# Designing a minibinder against a DUF1990 domain-containing protein

Target sequence: MSLTKIRQTHWAPTTSQFRVWKRRHYLGSGDAFWNEAAELLLRWEIKTRSGFSVTPADPVQIGTRPRLNARLGPIIIDEPIEVVDTVRSATRVGYAYATRSGHPVRGEEAFILVRSSQHVFLEIRSLTAPSDRIGWRILYPLLLVAQKITRWRYGRALAAIHS

Starting binder, 71 residues: NDEDEREGARRILKIVIGVLEQMLESGMGNEEEVRRVIETVRDVDENSDDKEELRKAIRSAIEQVIELLQQ

The structures and effects described here are computed predictions, and none has been verified by measurement.

## R11K/E21D

What does R11K/E21D do to the strength of the complex? Nothing notable is predicted, so the starting binder remains the best design so far.

Both swaps lie in the binder's first helix and preserve charge. R11 only grazes target I75, and lysine finds no lasting partner, while D21 brushes target G73 as E21 did. Such marginal contacts probably leave little to lose.

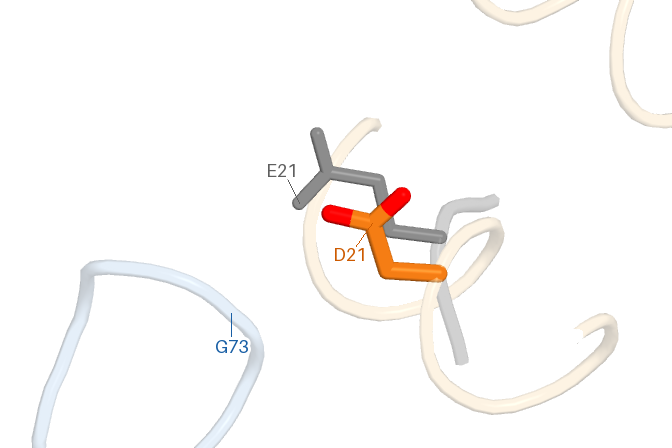
E21D beside target G73, with the old side chain gray, the new one orange and the target blue. Only one of the repeated predictions is pictured each time, with dashes for its possible hydrogen bonds; the text goes by what most predictions agree on, which may be fewer bonds.

## V65L

Would you expect V65L to destabilise the complex? No, its stability likely stays the same, and the swap is not kept.

In the binder's third helix, valine and leucine both rest against target V145. The longer side chain remains hydrophobic but reaches no new partner.

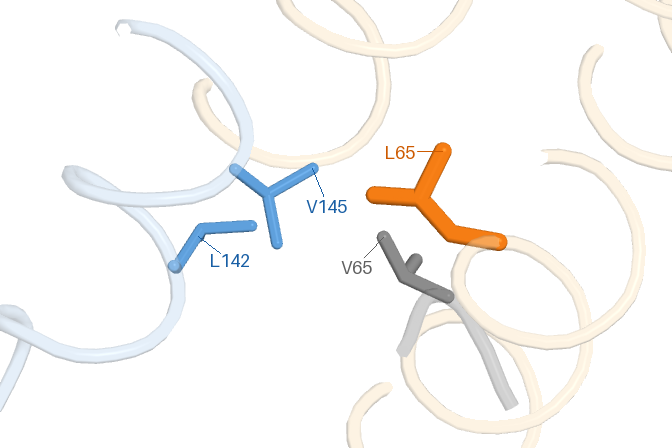
V65L with target L142 and V145.

## I15F

Does the I15F variant outperform the best design so far at binding? No, they are predicted to perform alike, so I15 stays.

This first-helix isoleucine meets target I75 and L142, and the ring extends to L72, I77 and L143 as well. Meanwhile, binder Q22 loses its packing against target R153, and binder S26 its hydrogen bond to it. The gains and losses may cancel.

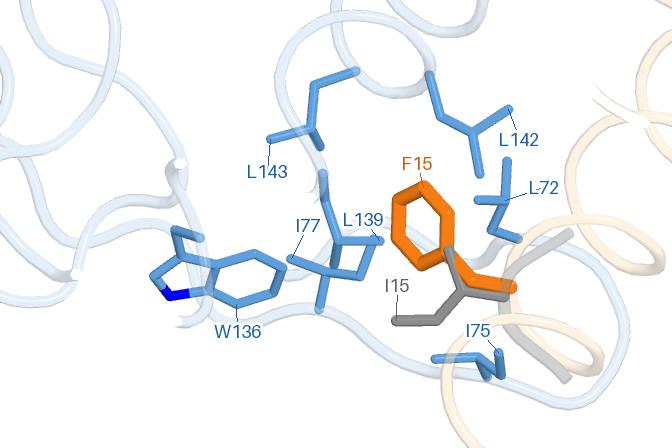
I15F among target L72, I75, I77, L142 and L143.

## R11E/V19I

How does R11E/V19I affect the strength of the complex? It is predicted to weaken it, and both swaps are dropped.

Originally, binder V19 lies against target L142 and binder R11 skims I75. The variant cannot be placed reliably on the target, so there are no new contacts to read. Isoleucine may crowd a snug site, or the charge reversal may be unfavorable, but this step cannot separate the two.

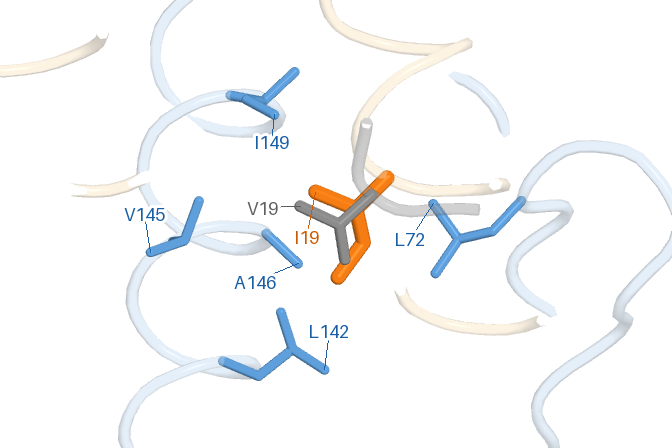
V19I with target L72, L142, V145, A146 and I149.

## M23K

Would you expect M23K to destabilise the complex? Yes, it is likely destabilised, and M23 stays.

This first-helix methionine covers target I149, and with lysine the binder's placement becomes uncertain. A plausible reason is that a charged group is costly to bury against a hydrophobic side chain.

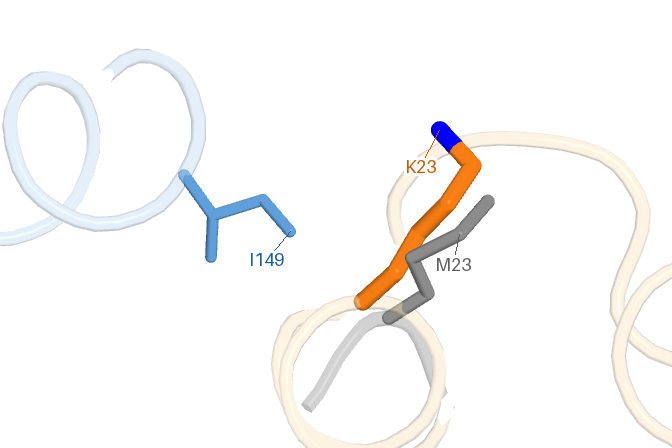
M23K next to target I149.

## L69F

Does the L69F variant bind better than the best design so far? Yes, it is predicted to bind far better, and it becomes the new best design.

Near the end of the binder's third helix, leucine reaches only target V145. Phenylalanine keeps that contact and adds K148 and I149. Its broad ring probably covers more of the target helix's nonpolar surface, which can include a lysine's hydrocarbon stem. Elsewhere, binder I15 gains target W136 and binder V65 gains L142.

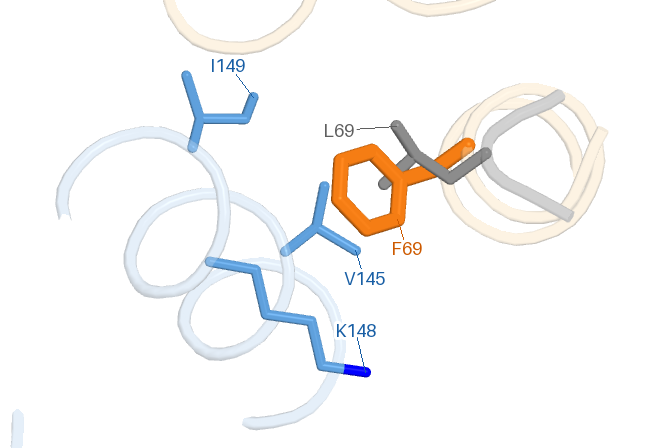
L69F with target V145, K148 and I149.

## E21R/F69V

What does E21R/F69V do to the strength of the complex? It greatly weakens it in the prediction, so the L69F design stands.

Binder R21 gives up glutamate's faint contact with target G73. V69 still meets target V145 and K148 but falls short of I149. Other contacts shift too, with binder M28 losing target W152 and binder I62 losing L142. Given the previous step, removing the ring is the likelier cause, though the arginine may contribute.

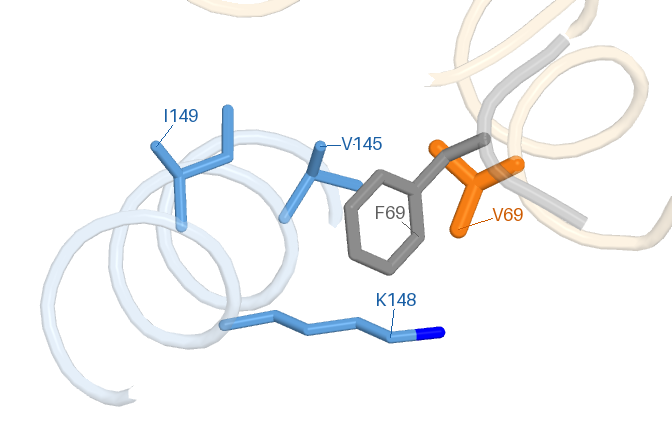
F69V with target V145, K148 and I149.

## I62Y

Should I62Y destabilise the complex? Yes, it is likely much less stable, and the swap is rejected.

In the binder's third helix, I62 sits against target L142. Tyrosine keeps that partner, adds L139 and P141, and forms a hydrogen bond to the backbone of target I138, although binder Q22 loses its packing with R153. These contacts do not explain so large a setback. The bulky ring might strain the fit between the helices.

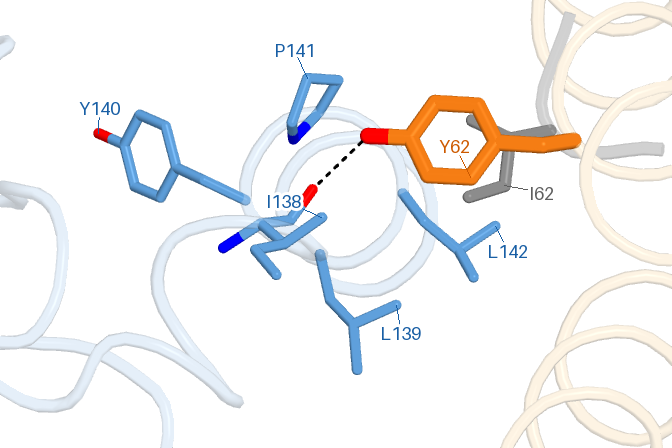
I62Y with target I138, L139, P141 and L142.

## Q22L/M28F

Does the Q22L/M28F variant outperform the best design so far at binding? Yes, it is predicted to, and both swaps are carried forward alongside L69F.

In the binder's first helix, L22 retains glutamine's contacts with target L72, I149 and R153 and adds A146. In the following loop, F28 meets target I149 and W152, as methionine did. Leucine may suit its largely nonpolar surroundings better, and phenylalanine may fit well against tryptophan, but the credit belongs to the pair.

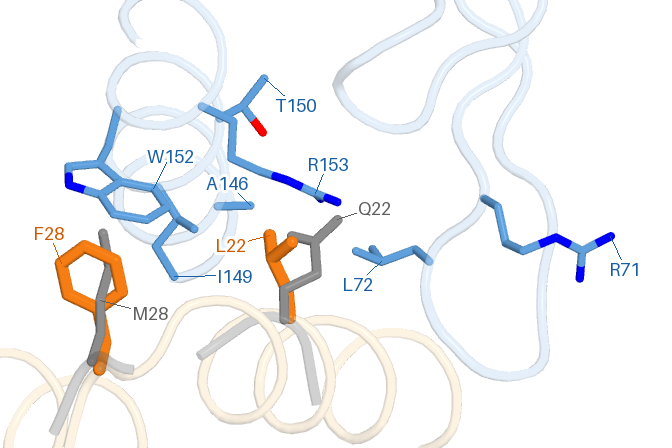
Q22L/M28F with target L72, A146, I149, W152 and R153.

## I66V

What does I66V do to the strength of the complex? Little change is predicted, so I66 stays.

This third-helix isoleucine only skims target P141 and V145. Valine settles against P141, while binder L22 loses target R153. Either branched hydrophobic residue seems adequate here.

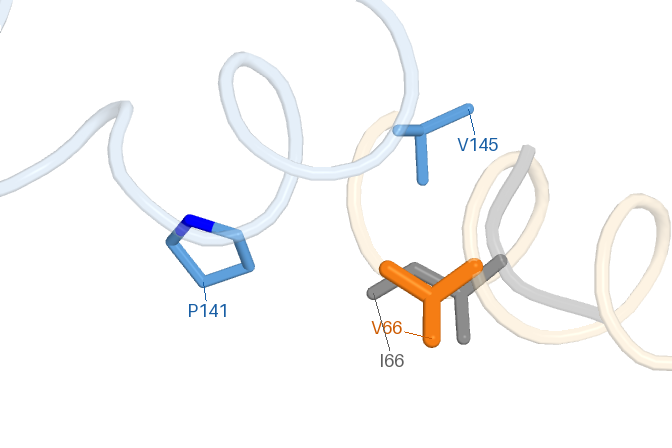
I66V near target P141 and V145.

## E21T

Would you expect E21T to destabilise the complex? No, stability likely holds level, and the swap is set aside.

Binder E21 brushes G73 and P74 in a target loop. Threonine sits more closely against G73, while binder V16 loses target L142. The negative charge at position 21 appears dispensable.

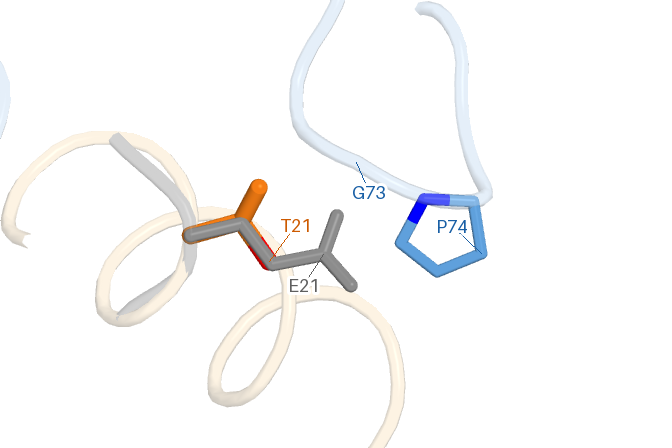
E21T beside target G73 and P74.

## K14R/I17T

Does K14R/I17T improve on the best design so far? No, predicted binding is similar, and neither swap is kept.

Binder K14 lies against target P74 and I75, whereas arginine merely grazes I75. Binder I17 touches P74, whereas threonine has no stable partner. Both contacts loosen without evident cost, suggesting that this edge contributes little.

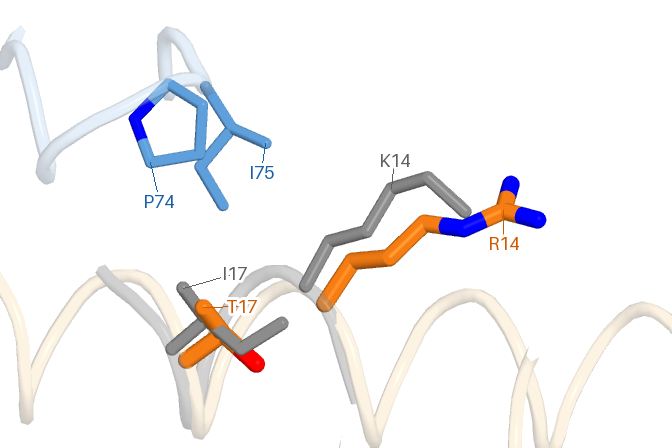
K14R/I17T with target P74 and I75.

## F28L

What does F28L do to the strength of the complex? It is predicted to weaken it greatly, so F28 stays.

The phenylalanine in the binder's loop spans target I149 and W152. Leucine holds only I149, and binder I62 also loses target L142. Methionine and phenylalanine both reached W152, so hydrophobicity alone seems insufficient: the side chain probably needs the reach to meet the tryptophan.

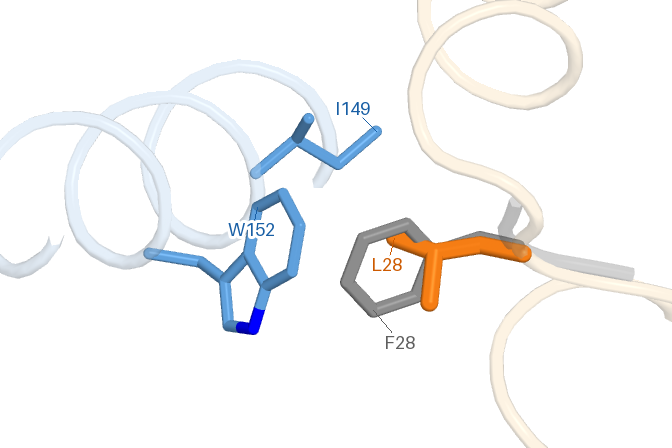
F28L with target I149 and W152.

## E25Q

Would you expect E25Q to destabilise the complex? No, its stability is likely unchanged, and E25 stays.

This first-helix glutamate formed a salt bridge with target R153 in the starting binder, but in the best design so far it makes only glancing contact. Glutamine does the same, so removing the charge probably sacrifices little.

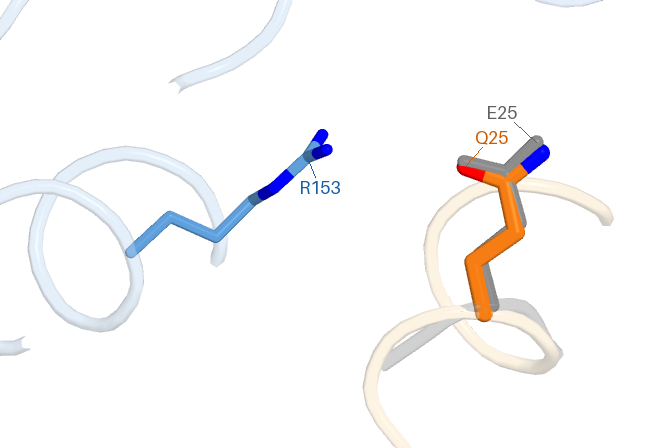
E25Q near target R153.

## I17V/I66V

Does the I17V/I66V variant outperform the best design so far at binding? No, they are expected to perform alike, and both isoleucines stay.

Binder V17 falls away from target P74, as does binder K14. Binder V66 again settles on target P141, and binder L22 again loses R153. Trimming these apparently peripheral side chains seems to be tolerated.

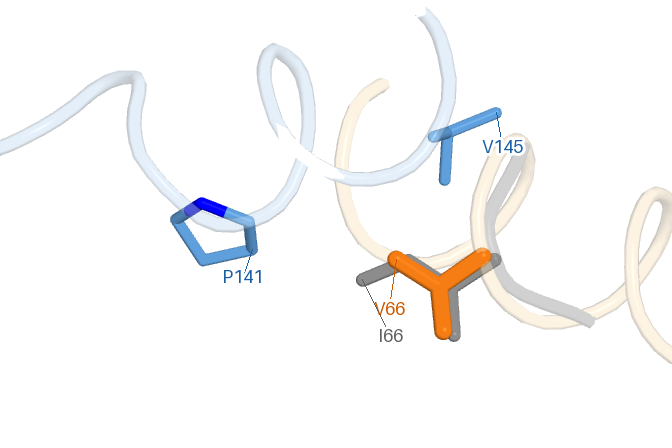
I66V with target P141 and V145.

## V65A

How does V65A affect the strength of the complex? No notable effect is predicted, and V65 stays.

Binder V65 now touches target L142 and V145, while alanine just brushes L142. Other contacts rearrange, with binder I15 gaining target L139 and binder I66 closing on P141, which may compensate. Neither enlarging nor shrinking position 65 has mattered much.

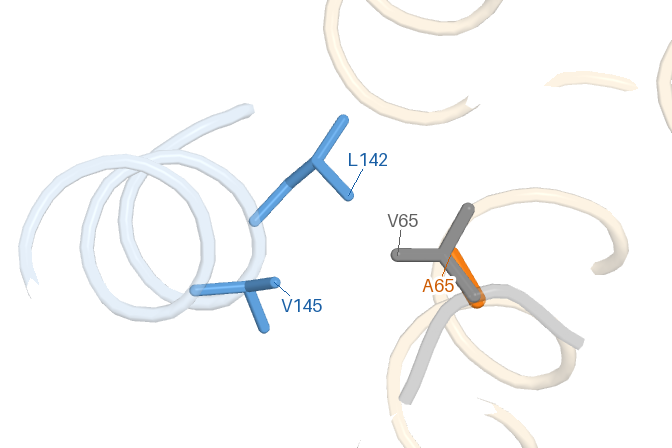
V65A with target L142 and V145.

## E25D

Would you expect E25D to destabilise the complex? No, it is likely just as stable, and the swap is not kept.

Aspartate keeps the charge on a shorter side chain and, like binder E25, only skirts target R153. Together with E25Q, this suggests that little depends on the pairing.

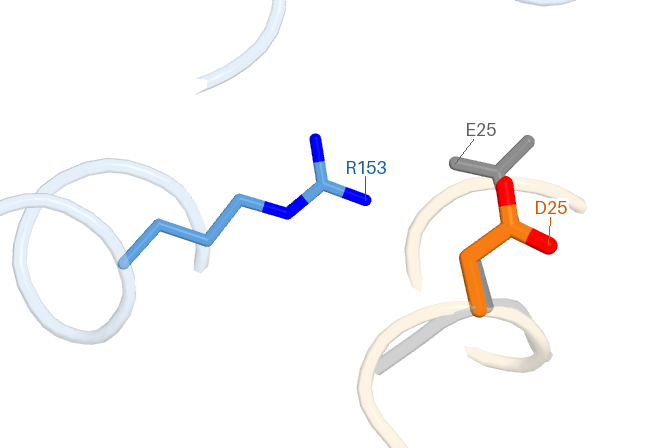
E25D near target R153.

## I17V

Does I17V alone outperform the best design so far at binding? No, the two are predicted to perform alike, so I17 stays.

The shorter binder side chain loses its contact with target P74. With no other swap to mask the effect, that contact looks expendable.

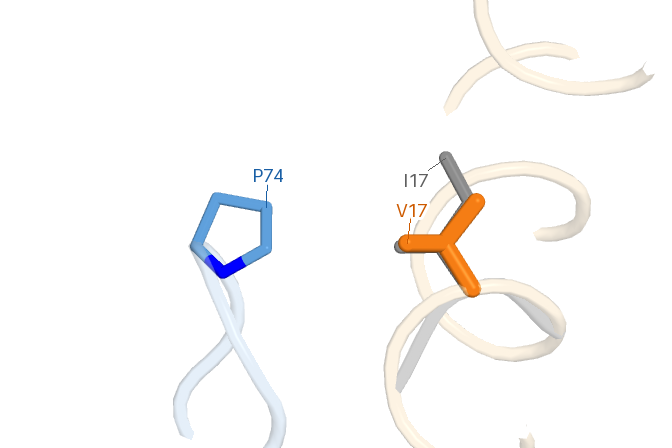
I17V beside target P74.

## What this target wants from a binder

The best design overall is Q22L/M28F/L69F, which has a confidently modelled interface and is predicted to bind far better than the starting binder.

Final sequence: NDEDEREGARRILKIVIGVLELMLESGFGNEEEVRRVIETVRDVDENSDDKEELRKAIRSAIEQVIELFQQ

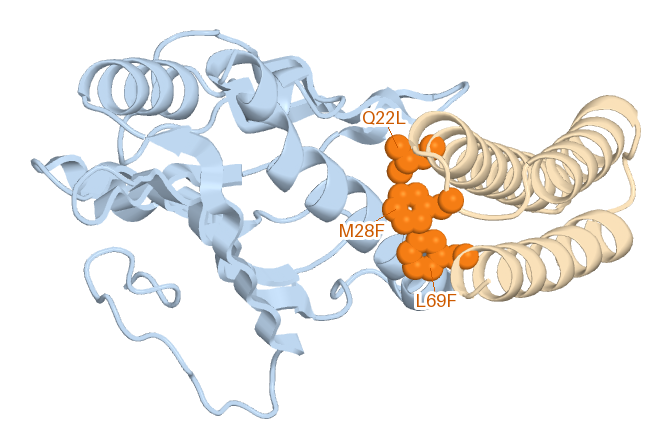
The whole final complex, with the target pale blue, the binder pale orange and the side chains changed from the start as orange spheres.

The predictions favor hydrophobic coverage of the target's helical surface at L142, V145, I149 and W152. Phenylalanine is preferred at binder position 69, across target V145, K148 and I149, and at position 28, against I149 and W152. Leucine at binder position 22 helps in combination with F28, and methionine at 23 gives I149 another nonpolar partner. Binder V19 and I62 supply aliphatic contacts to target L142.

The predictions argue against lysine at binder position 23, leucine at 28 and tyrosine at 62, and against the pairs R11E/V19I and E21R/F69V. Binder positions 14, 15, 17, 25, 65 and 66 tolerate the swaps tried, as does 21 with aspartate or threonine. Extra contacts alone are a poor guide: a new ring improves predicted binding at position 69, changes little at 15 and greatly weakens it at 62.